A phenylalanine on a loop just past an exposed strand is the landmark of this site, on an ATPase AAA-type core domain-containing protein from Protostomia. The binder is an 82-residue minibinder. All structures here are computed, and every change in binding is a prediction rather than a measurement.

Target sequence: MLVLASNEPEQFDWAVNDRLDEMVQFNLPSLAERRRMTYLYFDTYILKSAERRRPIKIGPFDFEKKCEVLAQRTDGFSGREIAKLLAGCQASAYASEDGTLTEDMIDKKLRDALESHRKKVEWRAEEER

Starting design: GPRYARVTVTLTKLPDGSVQARVEAEATARADAEELLDRIVDGAMLRVYDKGGDRLTSAQVESIYRQVEAQAEEIVREILNR

Here is the predicted structure of the unmutated complex.
Amino acid sequence: MLVLASNEPEQFDWAVNDRLDEMVQFNLPSLAERRRMTYLYFDTYILKSAERRRPIKIGPFDFEKKCEVLAQRTDGFSGREIAKLLAGCQASAYASEDGTLTEDMIDKKLRDALESHRKKVEWRAEEER
Amino acid sequence: GPRYARVTVTLTKLPDGSVQARVEAEATARADAEELLDRIVDGAMLRVYDKGGDRLTSAQVESIYRQVEAQAEEIVREILNR
């Protein structure tokens, strides 16, 4: 398993009730935040898929570089849109005969997500006229 | 003008090992339902991931996401009805 590096985790004490009280500003994710979101959802849906279902095999490509490309190309996306993109990648891998996530599957889901996003932005611009 | 949603997430570990998430949020500016929902869910999940990291299982993250999204939907409905 390839581990995507993140910030060293803060102490997270699992008591009966742990409170995470913070103010988070209402902004579209920055590039740095999209990198973290892509990692979160790739890890959850792809790398750790075996915890709940069968494992997903990673095809012959550098997935860390691919995740960076996804973060860069999703400027203007919400984190929910990024989650949907990665969940779609999981679905494509499970639909394949051998459970493998290929680079082409990711590229197709990215193209679909970019088109859906473009239409959403255009619709909102029309509403504001 | 600048727009924000203040988001607070409380995670509670239940006796059966599952994790309950409780979300509170407020927004300061006009936004449609989808935009508000996106901002609340994104803020909550980034915070959960920053605090929990690799110490959360895939099942816990997915469960937290569903709870956050459902509560965010209710919060958005309340904000837009004011």

That phenylalanine, target Phe26, is surrounded by binder Arg3, Ala5, Ala31, Glu35, Leu36 and Arg39. The binder's first strand pairs with the target's backbone between Val16 and Leu20, and its two helices reach target Met37, Leu40, Tyr41 and Arg80. Mutations always refer to the binder. Each variant is made from, and compared with, the best design so far, called the reference.

The variant A31E with L37M is predicted to bind far more weakly. It has no reliable bound structure, so only the old contacts offer clues. In the reference, Ala31, in a loop, touches target Phe26, and Leu37, in the first helix, lies against target Arg80. A charge beside the aromatic ring may be costly, but the mutations cannot be separated.

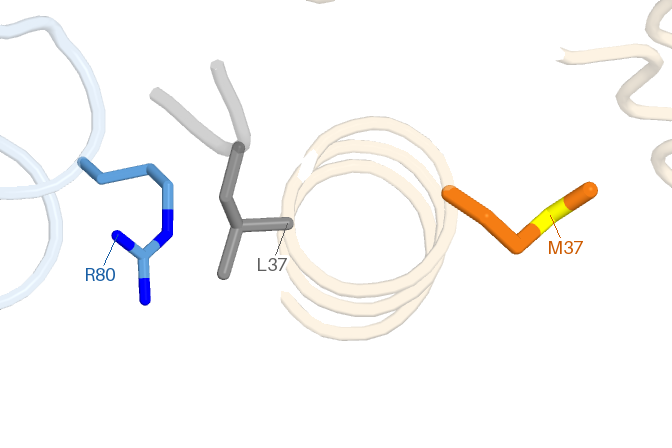
L37M near target Arg80, with the variant overlaid on the reference pose; the old side chain is gray, the new one orange and target residues blue. Each close-up shows one of several predicted models, with close polar atoms joined by dashes; a bond that most other predictions lack is treated as absent in the text.

L46E with R47Q, both in the first helix, is computed to be strongly unfavorable. Again the model cannot place the binder with confidence. Leu46 normally rests on target Glu33, Arg36 and Met37, and Arg47 forms a salt bridge with target Glu22. Glutamine gives up that charge pair, while glutamate may suit neither the nonpolar Met37 nor the acidic Glu33.

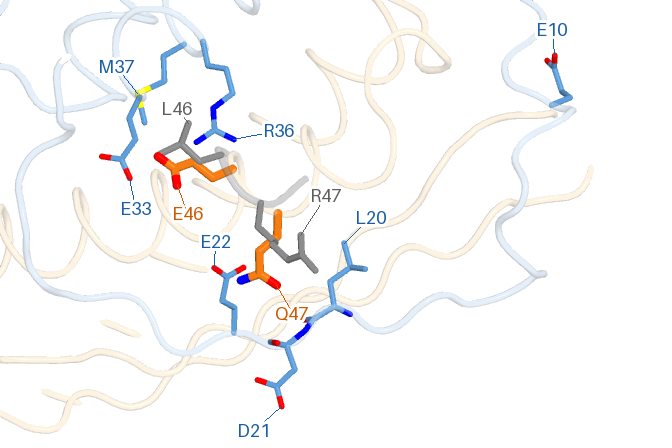
L46E and R47Q with target Glu10, Leu20, Asp21, Glu22, Glu33, Arg36 and Met37.

Combining L37Q and Y49E makes the design much less likely to bind, by the model. No dependable pose emerges. Both mutations put polar groups where the first helix packs, Leu37 against target Arg80 and Tyr49 against target Leu40, so lost hydrophobic contact is a plausible cause.

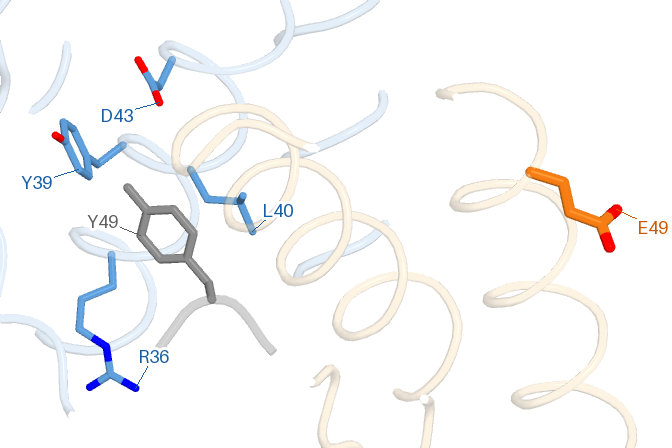
Y49E, overlaid on the reference pose, with target Arg36, Tyr39, Leu40 and Asp43.

Y65W, in the second helix, is predicted to diminish binding. Tyr65 touches both Tyr41 and Ala83 of the target. Tryptophan keeps the contact with Tyr41 and adds a hydrogen bond to it, but loses Ala83, and binder Glu35 slips off target Phe26. The smaller ring apparently fits this space better.

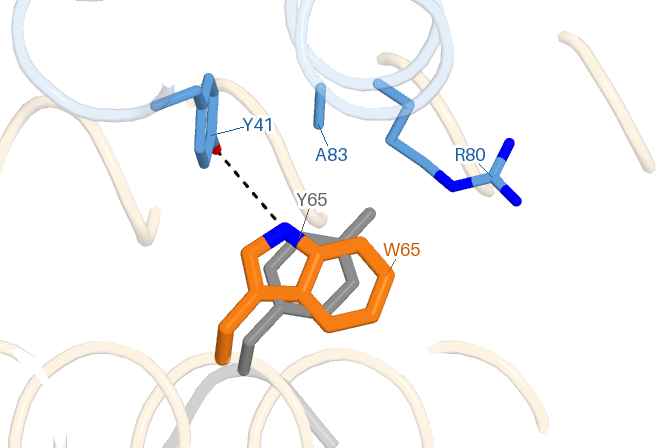
Y65W with target Tyr41, Arg80 and Ala83.

R39Q together with V41Y is predicted to bind much more weakly. The resulting complex is too uncertain to read. In the reference's first helix, Arg39 runs along target Phe26, Asn27 and Leu28, and Val41 sits against target Arg80. The shorter glutamine may cover less of that loop, or tyrosine may crowd the arginine.

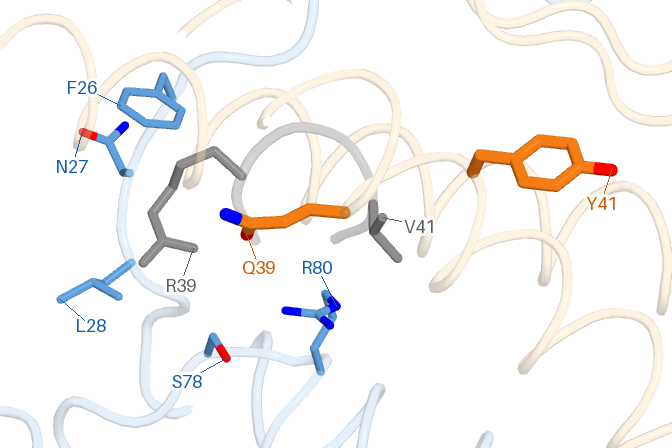
R39Q and V41Y, overlaid on the reference pose, with target Phe26, Asn27, Leu28, Ser78 and Arg80.

For V41W with Y49N, the computed effect is strongly unfavorable. This variant also lacks a trustworthy pose. It puts another large ring beside target Arg80 and again removes the tyrosine covering target Leu40. The repetition suggests that position 41 has little room or that position 49 needs its ring, without showing which.

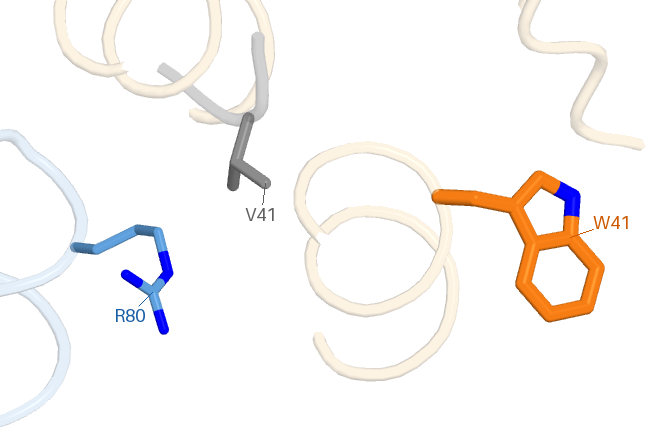
V41W beside target Arg80, overlaid on the reference pose.

L37K with Y65E leaves the design less likely to bind, by the model. Lys37 makes no lasting contact where leucine lay on target Arg80, perhaps because the like charges repel. Glu65 only grazes target Tyr41 and Tyr45, in place of the ring's packing on Tyr41 and Ala83. Binder Glu34 also loses its salt bridge to target Lys120.

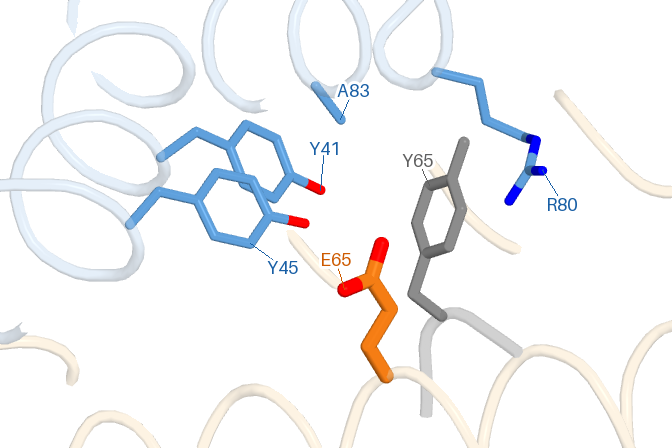
Y65E with target Tyr41, Tyr45, Arg80 and Ala83.

Y4R with K51H leaves predicted binding about the same. In the first strand, Arg4 retains the tyrosine's contact with target Gln25 and adds Met23. In the first helix, His51 stays on target Leu20 but gives up Phe12. Binder Leu11 loses its backbone hydrogen bond to target Asp18, so gains and losses may cancel. The reference is retained.

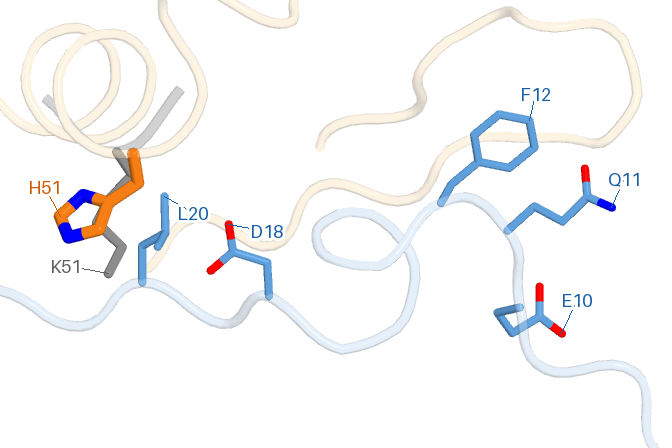
K51H with target Glu10, Gln11, Phe12, Asp18 and Leu20.

R3A and T57S, both in loops, are computed to be roughly neutral. Ala3 merely brushes target Phe26, on which arginine packed, and position 57 hardly reaches target Glu51 with either side chain. Binder Val9 and Leu11 also lose backbone hydrogen bonds, and the contacts do not explain why this costs so little. Neither mutation is kept.

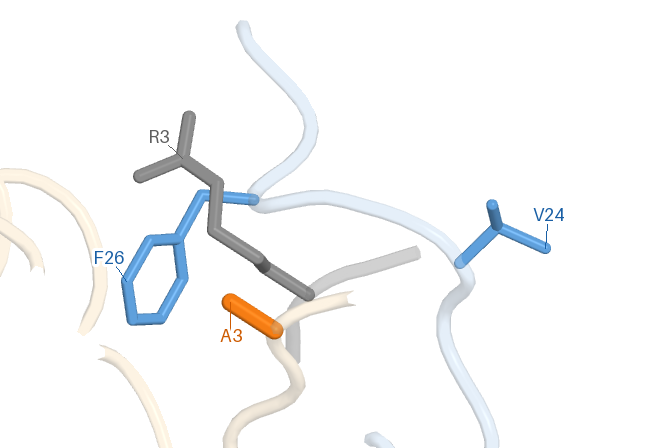
R3A with target Val24 and Phe26, the earlier binder overlaid on the new pose.

V7I with V9I, both in the first strand, is predicted to boost binding. Val7 scarcely meets the target, whereas Ile7 packs against target Val24 and forms a backbone hydrogen bond with Glu22. Ile9 keeps the backbone bond to target Leu20 and now packs against that residue too. Isoleucine shares valine's preference for strands, and its extra carbon probably fills space along the paired edge. This variant becomes the reference.

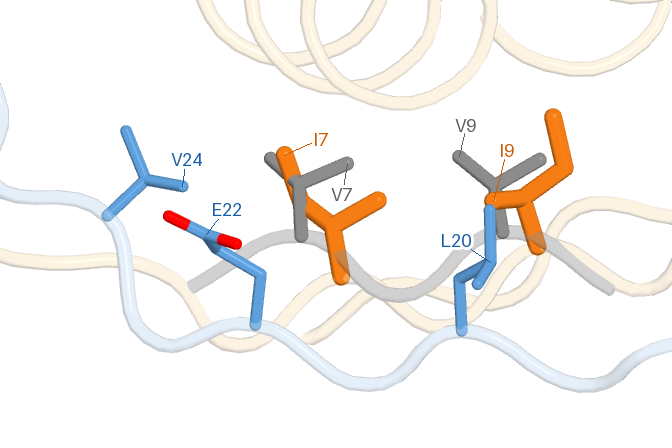
V7I and V9I with target Leu20, Glu22 and Val24.

S58A with E62S, in the second helix, makes little difference to predicted binding. Ala58 loses the serine's side-chain hydrogen bonds to target Lys48 and Glu51 but still packs there. Ser62 trades a salt bridge with target Arg52 for a hydrogen bond and lets go of Thr44 and Tyr45. These polar contacts seem replaceable, and the reference stands.

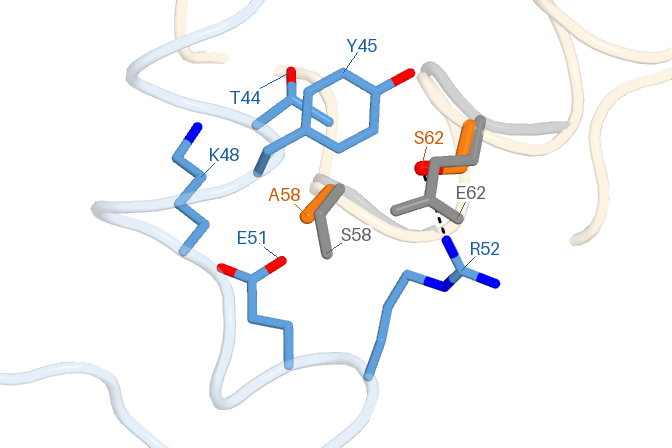
S58A and E62S with target Thr44, Tyr45, Lys48, Glu51 and Arg52.

I7S with L36M is computed to be unfavorable. Ser7 loses both the packing on target Val24 and the backbone bond to Glu22, while Met36, in the first helix, touches target Phe26 as leucine did. The contacts point toward position 7, consistent with a need for nonpolar bulk there, although it is not changed alone.

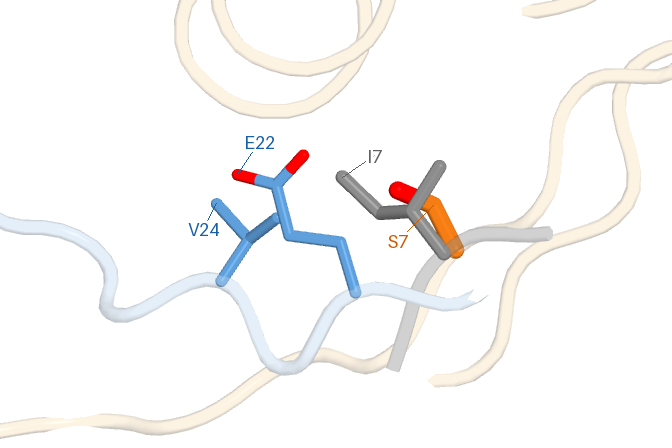
I7S with target Glu22 and Val24.

The pair T8Y and E62W is predicted to bind more weakly. In the first strand, Tyr8 lies on target Arg19 and Asp21 but lacks the threonine's hydrogen bond to Asp21. Trp62 keeps only target Tyr45, losing Thr44 and the salt bridge to Arg52. Since the variant with Ser62 tolerates losing that bridge, the new bulk or the change at position 8 may matter more.

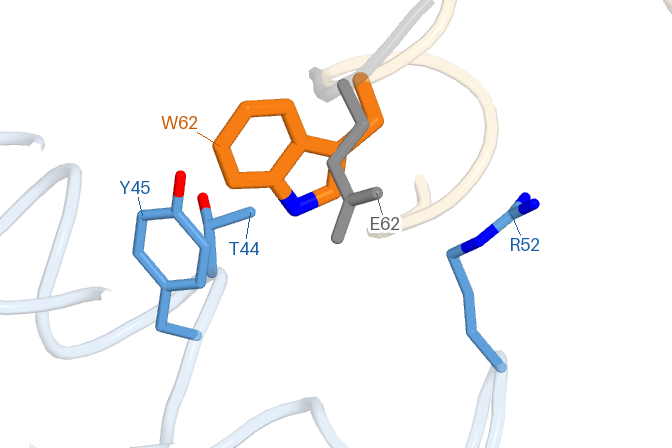
E62W with target Thr44, Tyr45 and Arg52.

R47M, in the first helix, is predicted to bind more tightly. Arginine forms a salt bridge with target Glu22, whereas methionine packs along target Leu20, Asp21 and Glu22. Elsewhere, binder Tyr4 and Thr12 gain hydrogen bonds to target Gln25 and Asn17. Nonpolar coverage of the strand appears to be worth more than the charge pair, which suggests that the lost bridge alone does not account for the L46E and R47Q result. Met47 joins the reference.

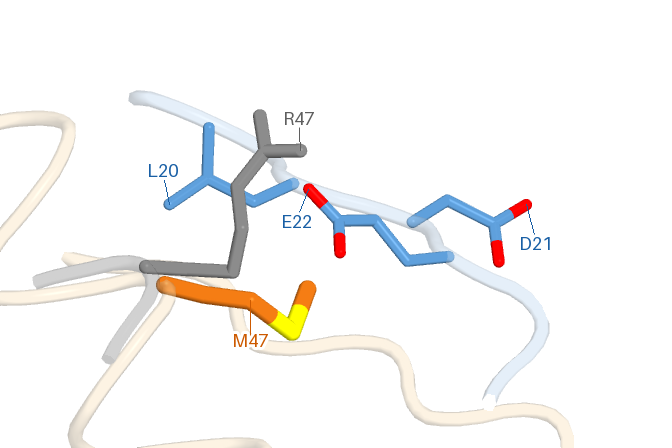
R47M with target Leu20, Asp21 and Glu22.

Y4L with T8Y is predicted to diminish binding. Leu4 still touches target Met23 and Gln25 but cannot make the tyrosine's hydrogen bond to Gln25. Tyr8 again forfeits the bond to target Asp21. Both variants carrying T8Y fare worse, which hints that threonine is preferable, though each has a second mutation.

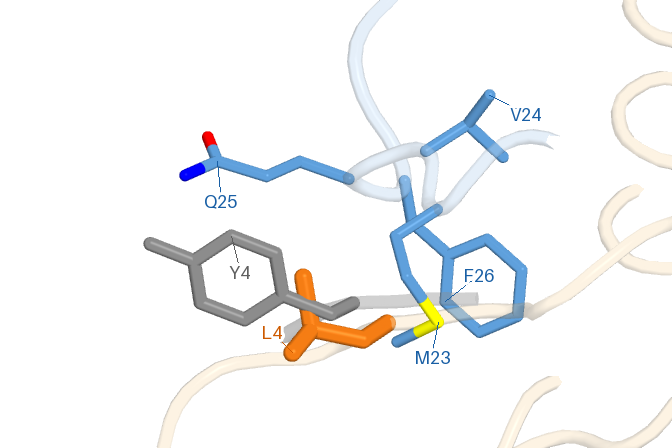
Y4L with target Met23, Val24, Gln25 and Phe26.

V19I with E69L is computed to be unfavorable. Position 19, in the second strand, has no persistent target contact with either side chain. In the second helix, Glu69 forms a salt bridge with target Arg80, while Leu69 makes no stable contact. That lost charge pair is the likelier explanation.

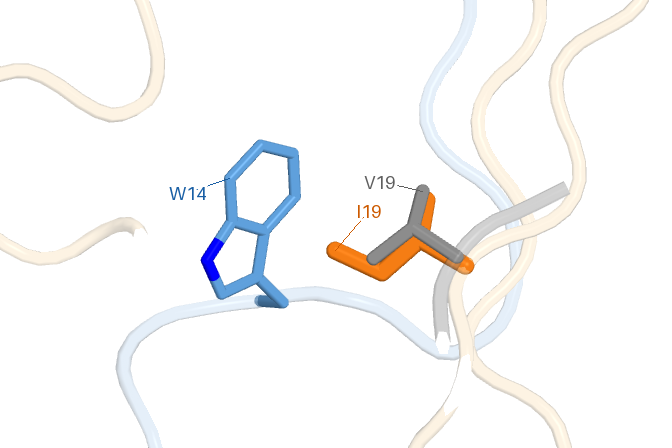
V19I near target Trp14.

G52Y with A59E makes the design more likely to bind, by the model. Gly52, at the end of the first helix, has no steady contact, but tyrosine packs against target Trp14 and Asp18 and hydrogen bonds to Asp18. Glu59, in the second helix, only skims target Arg52, which alanine packed against. Binder Arg39 gains a salt bridge to target Glu33, and Tyr49 a hydrogen bond to target Asp43. The new ring is the probable source of the gain, although it is not tested alone, and both mutations are kept.

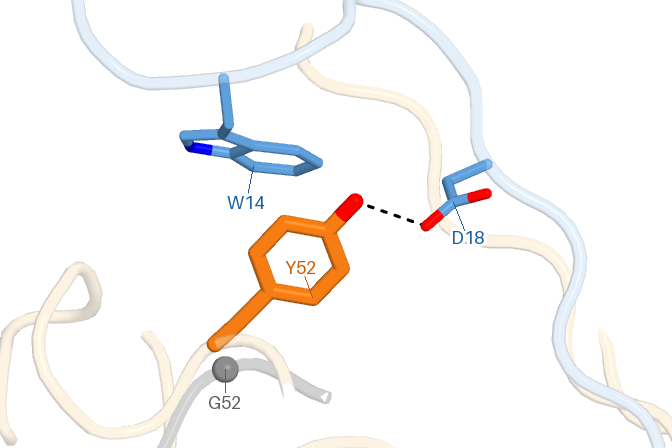
G52Y with target Trp14 and Asp18.

This variant is the best overall. It carries V7I, V9I, R47M, G52Y and A59E, has a confidently modelled interface, and is predicted to bind far more tightly than the starting design.

Final design: GPRYARITITLTKLPDGSVQARVEAEATARADAEELLDRIVDGAMLMVYDKYGDRLTSEQVESIYRQVEAQAEEIVREILNR

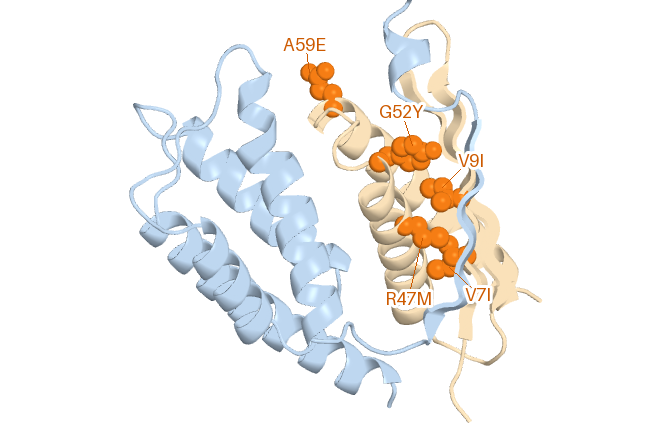
The final complex, with the target pale blue, the binder pale orange and side chains that differ from the start as orange spheres.

Against this target, the predictions favor a binder strand paired with the backbone from Val16 to Phe26 and backed by nonpolar side chains. Isoleucines at binder positions 7 and 9 meet target Val24 and Leu20, and methionine at 47 covers the same strand. Tyrosine suits position 52, by target Trp14 and Asp18, and position 65, between target Tyr41 and Ala83. Around target Arg80, the favored designs keep Leu37 and Val41 for packing and Asp38 and Glu69 for charge pairing. They also keep binder Ala31, Leu36 and Arg39 around target Phe26, Leu46 on target Met37 and Tyr49 on target Leu40. Positions 3, 51, 57 and 58 appear more tolerant.

The predictions argue against tryptophan at 65. On the weaker evidence of paired mutations, they also argue against large rings at 8 and 41, removing the acid at 69, and polar or charged replacements at 7, 31, 37, 46, 49 and 65.